Mutating a minibinder against a Sel1 repeat family protein

The target is a Sel1 repeat family protein from Gammaproteobacteria.

Target sequence: MTSAKTALLFATSLTAFTTLAGQPLPAPTASSELSYEAYVSSTKPIKCLYGYAAEKVGDHDAAIAIFEDCIERFNSVYSMIWLAQIYDTGVGIPRDERKATALMRRGALTDDEAGYSALAKYHYGIALIEGKGTAVDRTAGINWLKKASAAGVEEATSYLDTLN

Starting binder sequence: SEFQKLVDEVEDVLVAAARAIFRPSSAETFQALSEALKDANSKLVDFFDANEDELSKAERKEYYSLQQLVDFFLEEMAEIIEQKEEAAQ

Folding the sequences together gives this model.
Amino acid sequence: MTSAKTALLFATSLTAFTTLAGQPLPAPTASSELSYEAYVSSTKPIKCLYGYAAEKVGDHDAAIAIFEDCIERFNSVYSMIWLAQIYDTGVGIPRDERKATALMRRGALTDDEAGYSALAKYHYGIALIEGKGTAVDRTAGINWLKKASAAGVEEATSYLDTLN
Amino acid sequence: SEFQKLVDEVEDVLVAAARAIFRPSSAETFQALSEALKDANSKLVDFFDANEDELSKAERKEYYSLQQLVDFFLEEMAEIIEQKEEAAQ
Repeated sequence: MTSAKTALLFATSLTAFTTLAGQPLPAPTASSELSYEAYVSSTKPIKCLYGYAAEKVGDHDAAIAIFEDCIERFNSVYSMIWLAQIYDTGVGIPRDERKATALMRRGALTDDEAGYSALAKYHYGIALIEGKGTAVDRTAGINWLKKASAAGVEEATSYLDTLN
Repeated sequence: SEFQKLVDEVEDVLVAAARAIFRPSSAETFQALSEALKDANSKLVDFFDANEDELSKAERKEYYSLQQLVDFFLEEMAEIIEQKEEAAQ
């Protein structure tokens, strides 16, 4: 186990302590440097990127709160995709594939200038084909993947190629 | 204001970086974004250092929060670049 290597890990890798039993605990000092709850009430669109940063450092409550507010306030497809991934993995919140797929569907139906909607189309298409949080609908899933592919999502193009 | 203009320039690069993270992007793309972010942020840092006393409490808080986000994204892009270079071997 990795603890037998503690003297050899340079101690500089404080966040690298991982165990096979579960998720690595976030380094307390790293997560404490980023207090993200103050950004939940921000009216600036840049706040949605703080949701990503909060999630990456393990502040899941703040990340979820920021993404939820970004969805409500800005109809942020960026935030819909991230929150869907949180629900799909169940880290910091109980796993809920139905909510994840519903967020991907909403993102797929939302036009955005940044192009995140095309990624949501890809994820929603996959969810329909695999029956994740929704009933299986292969035909609809393929149609969504074609829209994502036409919008430049190479992952969708690659997936469609595997179906031939 | 000059402060807000410089903040906006940093935020524009951060938005571009966030898009690049969602997309299959080259290490070269992340290197260019990292340099652009450093360049935009250095101008903001110079302005803040010269004008801190004239900024409101809210502006100073915004500055420090933005510095945290900049540091986070520089570290993320550096890790992505390292992973891509390792995968290319």

All structures and outcomes here are computed predictions, and none has been tested by experiment.

Is the binder with isoleucine 21 to phenylalanine and glutamine 68 to serine predicted to bind less well than the starting design? Yes, far less well. Ile21 rests against target Tyr52, whereas Phe21 finds no steady partner. Position 68 trades packing on target Leu34 for a hydrogen bond to Tyr36. The binder shifts, and its Ser65 and Leu66 lose their backbone hydrogen bonds to target Tyr50. Either mutation could be responsible.

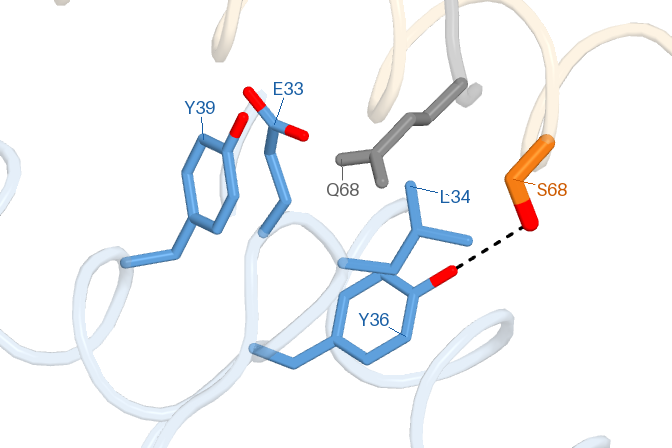
Glutamine 68 to serine, with the old side chain gray, the new one orange, and target Leu34, Tyr36 and Tyr39 blue. These views use one predicted model apiece and draw its polar contacts as dashes; the discussion ignores those that don't recur across predictions.

Is phenylalanine 72 to aspartate bad news for predicted binding? Yes, very bad news. The ring lies against target Tyr52, Ala53, Lys56 and Val57, while aspartate reaches only Tyr52 and Lys56. The binder moves and again loses both backbone hydrogen bonds to target Tyr50. A short, charged side chain is probably a poor cover for this largely nonpolar patch, even with a lysine nearby.

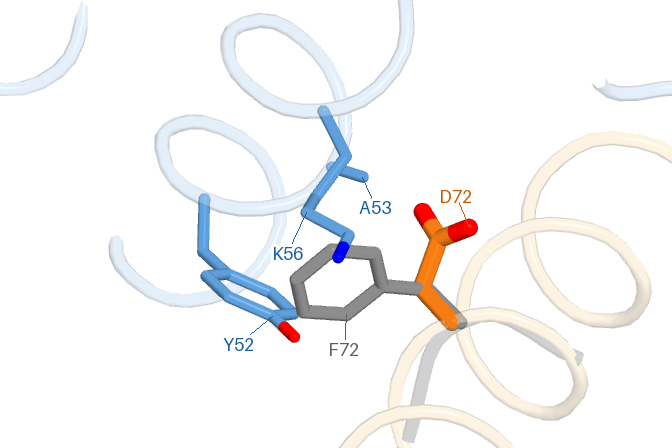
Phenylalanine 72 to aspartate beside target Tyr52, Ala53 and Lys56, with the old binder laid onto the new pose.

Is arginine 19 to isoleucine enhancing, neutral or detrimental for computed affinity? Detrimental. Arg19 packs against target Ala114 and Tyr116 and makes a backbone hydrogen bond to Tyr116. Isoleucine only grazes the two, and a new hydrogen bond from binder Gln68 to target Tyr39 in the shifted pose does not compensate. A side chain that branches so close to the backbone may reach this site poorly.

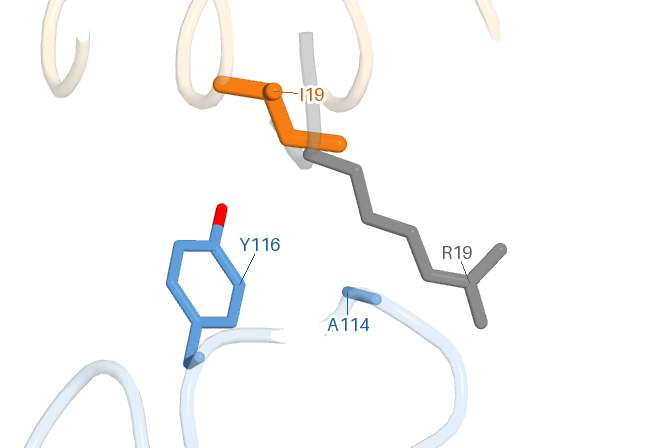
Arginine 19 to isoleucine, with target Ala114 and Tyr116.

Do leucine 69 to phenylalanine and glutamate 76 to aspartate together tighten or loosen the modelled complex? They loosen it. Phe69 keeps target Leu49 and Tyr50 but exchanges Ile46 for Ala53, and the binder's backbone hydrogen bonds to Tyr50 disappear as it moves. Asp76 retains glutamate's contacts with target Tyr52 and its salt bridge to Lys56. That casts suspicion on the bulkier ring, although neither mutation is tested alone.

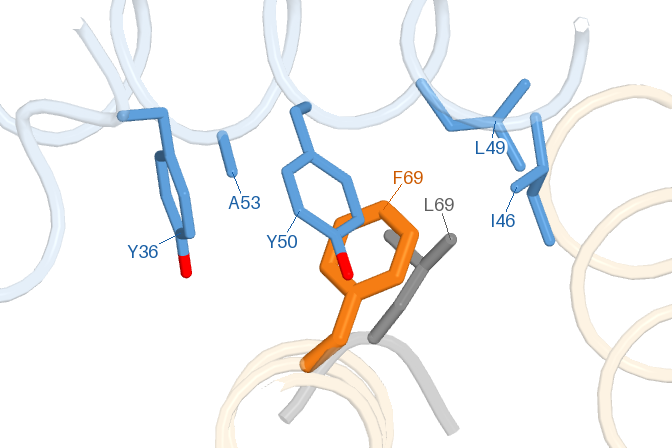
Leucine 69 to phenylalanine among target Ile46, Leu49, Tyr50 and Ala53.

Is the phenylalanine 73 to tryptophan variant worth making if the goal is tighter binding? No, it is predicted to bind worse. Both rings sit against target Leu49 and Tyr52, so the contacts do not explain the loss. The binder does shift, perhaps to accommodate the larger ring.

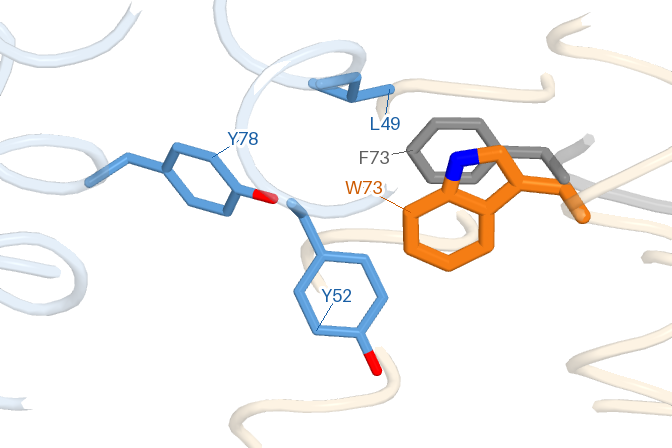
Phenylalanine 73 to tryptophan, with target Leu49, Tyr52 and Tyr78.

Would valine 15 to glutamine plus arginine 23 to phenylalanine be a gain or a loss for predicted binding? A gain. Val15 only brushes target Ile46 and Leu49, while Gln15 settles against Ile46. In a binder loop, Arg23 hardly reaches target Gly152 and Val153, whereas Phe23 packs against Tyr116 and Leu119 in an adjusted pose. Covering more nonpolar surface plausibly helps, but the credit cannot be divided. Both mutations carry forward in what is now the best design so far.

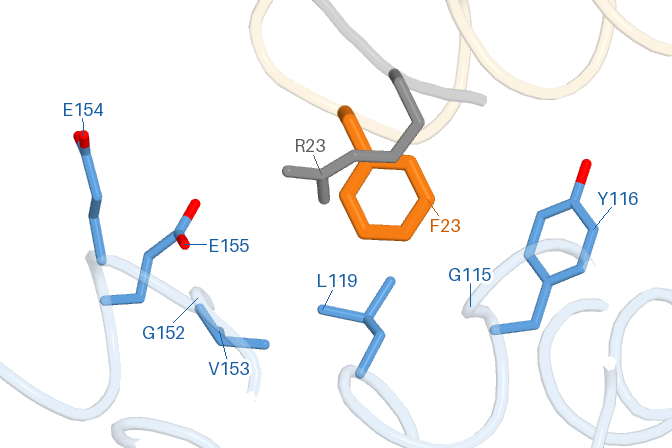
Arginine 23 to phenylalanine, with target Tyr116, Leu119, Gly152 and Val153.

Is the variant with arginine 19 to alanine and phenylalanine 72 to asparagine expected to bind less well than the best design so far? Yes, much less well. Arg19 now hydrogen-bonds to the backbone of target Ala114 and leans on Tyr116, whereas alanine offers only a backbone hydrogen bond to Tyr116. Asn72 keeps target Ala53 but gives up Tyr52 and Lys56. Packing thins at two sites, and both may contribute.

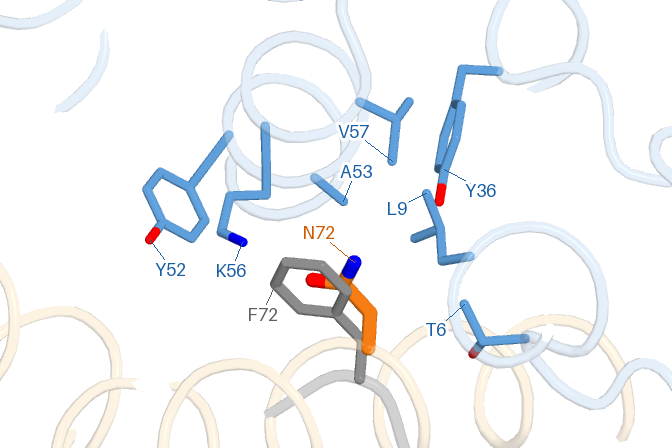
Phenylalanine 72 to asparagine, with target Tyr52, Ala53, Lys56 and Val57.

Is glutamine 68 to asparagine bad news for modelled binding? No, neither good nor bad. Gln68 has no steady target contact in the best design so far, and the shorter amide only skims target Tyr39. There seems to be little to lose here, and the mutation is not kept.

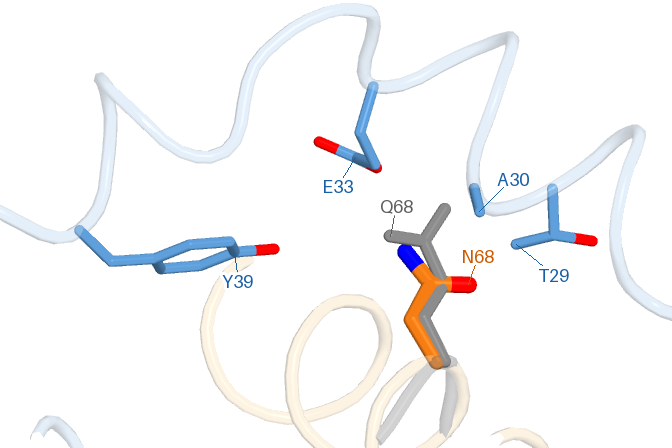
Glutamine 68 to asparagine near target Glu33 and Tyr39, with the old binder laid onto the new pose.

For predicted affinity, is arginine 19 to leucine enhancing, neutral or detrimental? Neutral. Leucine gives up the hydrogen bond to the backbone of target Ala114, but packs against Ala114 and Tyr116 and makes a backbone hydrogen bond to the latter. Binder Gln68 also gains a hydrogen bond to the backbone of target Leu34. Packing may therefore matter more here than charge, which fits the poor contact made by isoleucine, though that was in the starting design. Arg19 stays.

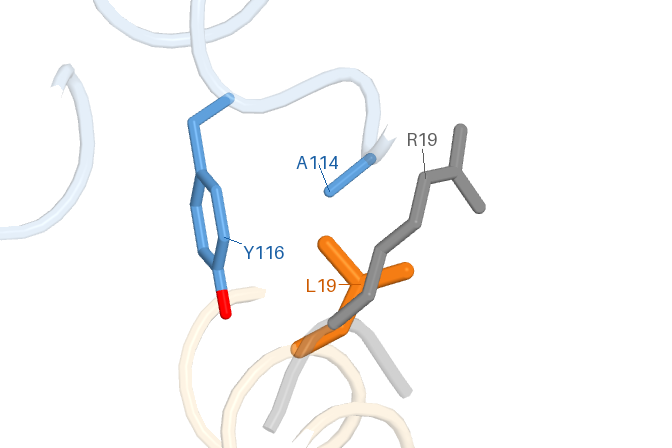
Arginine 19 to leucine, with target Ala114 and Tyr116.

Do glutamate 11 to tryptophan and phenylalanine 72 to glutamine tighten or loosen the computed complex? They loosen it greatly. Trp11 keeps target Ile46 and adds Leu49, but forfeits the salt bridge to Lys44. Of the phenylalanine's target partners, Gln72 holds only Ala53. As the binder moves, its Leu14 leaves target Ile46 and its Ser65 gains packing on target Tyr50. Another polar residue at 72 accompanies a large loss, though the missing salt bridge may also count.

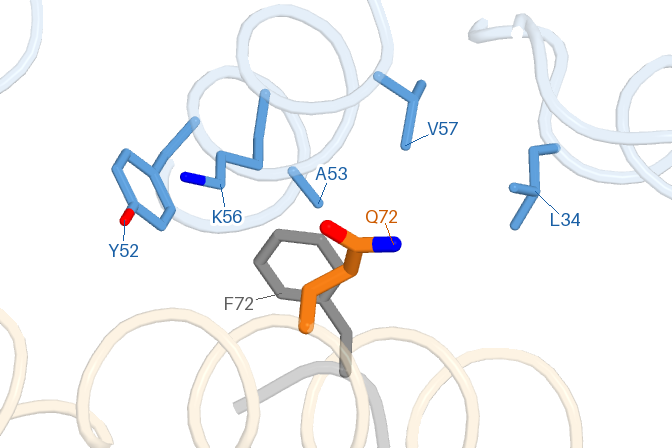
Phenylalanine 72 to glutamine, with target Tyr52, Ala53, Lys56 and Val57.

If tighter binding is the goal, is the glutamate 76 to tyrosine variant worth synthesizing? No, it is expected to bind worse. Tyrosine preserves the packing and hydrogen bond with target Tyr52 and adds contact with Leu25, but cannot form glutamate's salt bridge to Lys56. The charge pair appears to be worth more than the extra packing.

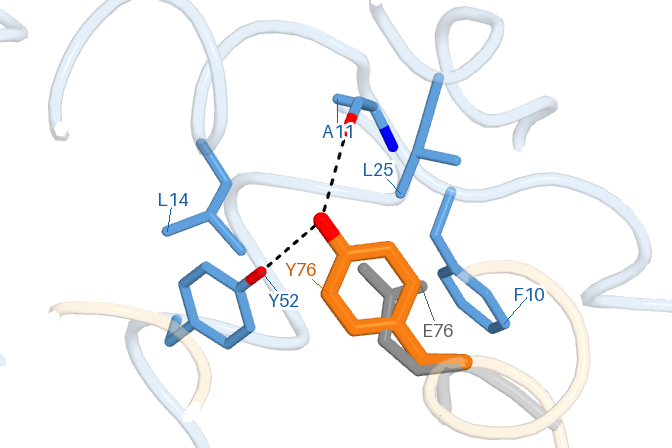
Glutamate 76 to tyrosine near target Leu25 and Tyr52, with the old binder laid onto the new pose.

Would leucine 14 to arginine with phenylalanine 23 to asparagine be a gain or a loss for computed binding? A large loss. Binder Leu14 covers target Ile46, and Phe23 covers target Tyr116 and Leu119. The variant cannot be placed reliably on the target, so its contacts are unknown. Making two hydrophobic contact residues polar is a plausible cause.

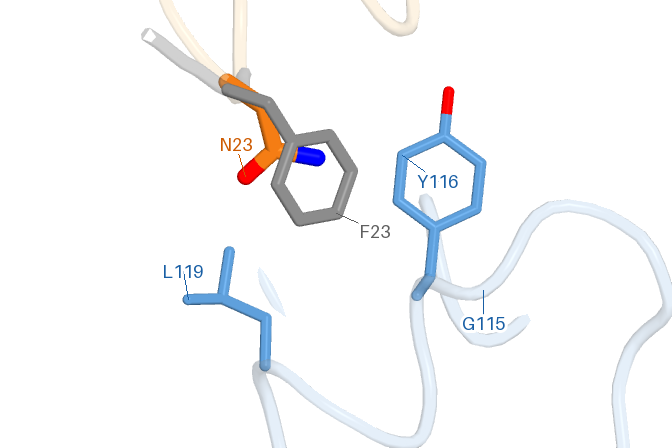
Phenylalanine 23 to asparagine near target Gly115, Tyr116 and Leu119, with the variant laid onto the earlier design's pose.

Is the phenylalanine 22 to valine variant predicted to bind less well than the best design so far? No, it is predicted to bind better. Phe22 touches target Tyr78, Ile81, Trp82, Tyr116 and Leu119, while valine keeps just the aromatic partners. The contacts alone do not explain the gain. Since the pose changes, a smaller hydrophobic side chain may let the binder seat more comfortably. Val22 joins Gln15 and Phe23 in the best design so far.

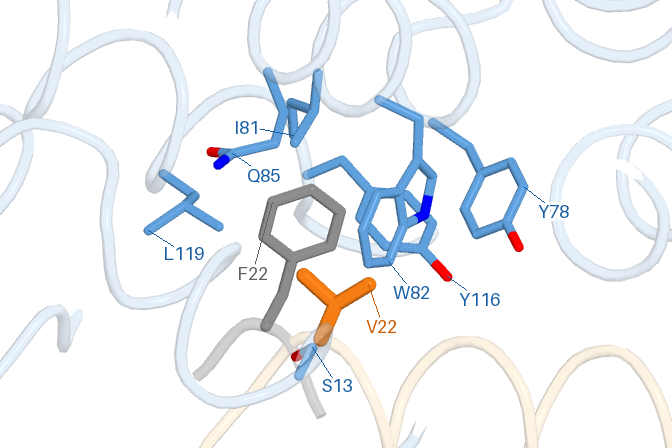
Phenylalanine 22 to valine among target Tyr78, Ile81, Trp82, Tyr116 and Leu119.

Are phenylalanine 72 to leucine and glutamate 76 to tyrosine bad news for predicted binding? Yes, bad news. Leu72 makes only glancing contact with target Ala53. Tyr76 now lies against target Tyr52, Ala53 and Lys56, the patch Phe72 had covered, but lacks glutamate's hydrogen bond and salt bridge. Its ring may partly stand in for the missing one, which could be why this loss is milder than with polar residues at 72.

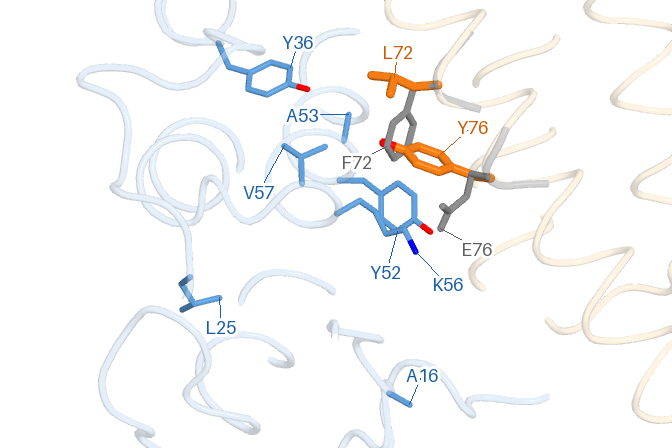
Phenylalanine 72 to leucine and glutamate 76 to tyrosine, with target Tyr52, Ala53 and Lys56.

Is leucine 14 to phenylalanine combined with phenylalanine 23 to leucine enhancing, neutral or detrimental for modelled affinity? Strongly detrimental. Phe14 adds target Leu49 to Ile46, while Leu23 keeps target Leu119 but swaps Tyr116 for Gly115. In the shifted pose, binder Arg19 gains packing on target Ala114, but binder Leu69 loses target Ile46 and Leu49, and binder Phe73 loses target Tyr52. The new ring may displace the binder's third helix, though the loop mutation could also be to blame.

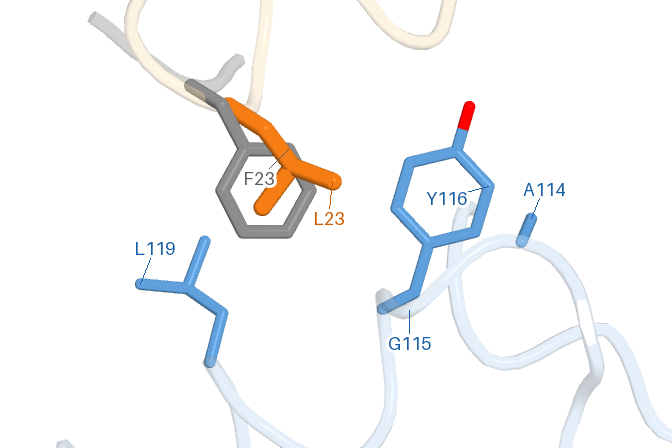
Phenylalanine 23 to leucine, with target Ala114, Gly115, Tyr116 and Leu119.

Do glutamate 62 to aspartate and serine 65 to tyrosine tighten or loosen the modelled complex? Neither, as predicted binding is about the same. The shorter Asp62 loses the salt bridge to target Lys44. Tyr65 keeps serine's packing on target Tyr39 and backbone hydrogen bond to Tyr50, and also reaches Leu34. The effects may cancel, or both may be small. Neither mutation is kept.

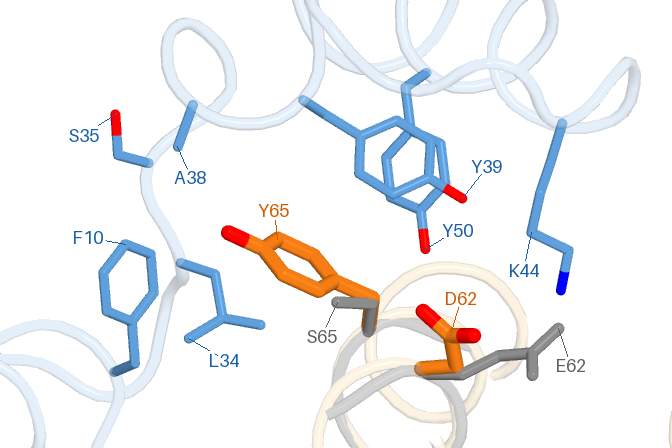
Glutamate 62 to aspartate and serine 65 to tyrosine near target Leu34, Tyr39, Lys44 and Tyr50, with the old binder laid onto the new pose.

The best design overall carries valine 15 to glutamine, phenylalanine 22 to valine and arginine 23 to phenylalanine. It is predicted to bind far better than the start, and its interface is modelled with confidence.

Final binder sequence: SEFQKLVDEVEDVLQAAARAIVFPSSAETFQALSEALKDANSKLVDFFDANEDELSKAERKEYYSLQQLVDFFLEEMAEIIEQKEEAAQ

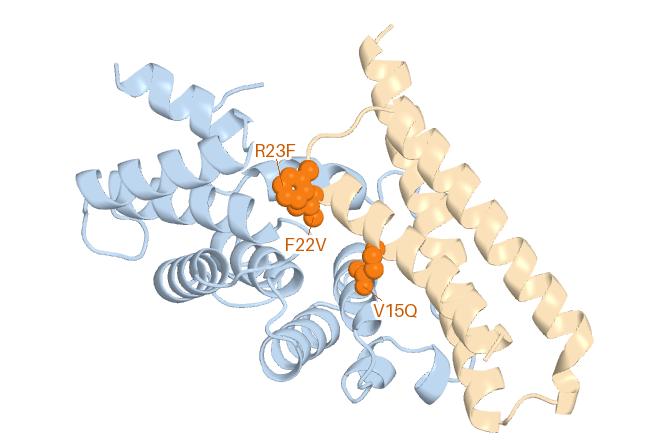
The whole final complex, with the target pale blue, the binder pale orange and the side chains that differ from the start as orange spheres.

The predictions favor a binder that covers the target's nonpolar patches with well-sized side chains and pairs acids with its lysines. On the binder's third helix, that means Phe72 over target Tyr52, Ala53 and Lys56, with Leu69 and Phe73 around target Leu49, and an acid at 76 for target Lys56. On the first helix, Leu14 and Gln15 cover target Ile46, while Glu11 pairs with target Lys44. Near target Tyr116, the favored binder residues are arginine or leucine at 19, a compact valine at 22 and phenylalanine at 23, although position 23 is never changed alone. Binder positions 62, 65 and 68 look more tolerant.

The predictions argue against polar residues at binder position 72, isoleucine at 19, tryptophan at 73 and tyrosine at 76. Phenylalanine at 14, 21 or 69 and polar residues at 14 and 23 also fare poorly, though only tested in paired mutations. A larger side chain is no guarantee of tighter predicted binding, so each mutation is best judged by what happens across the whole interface.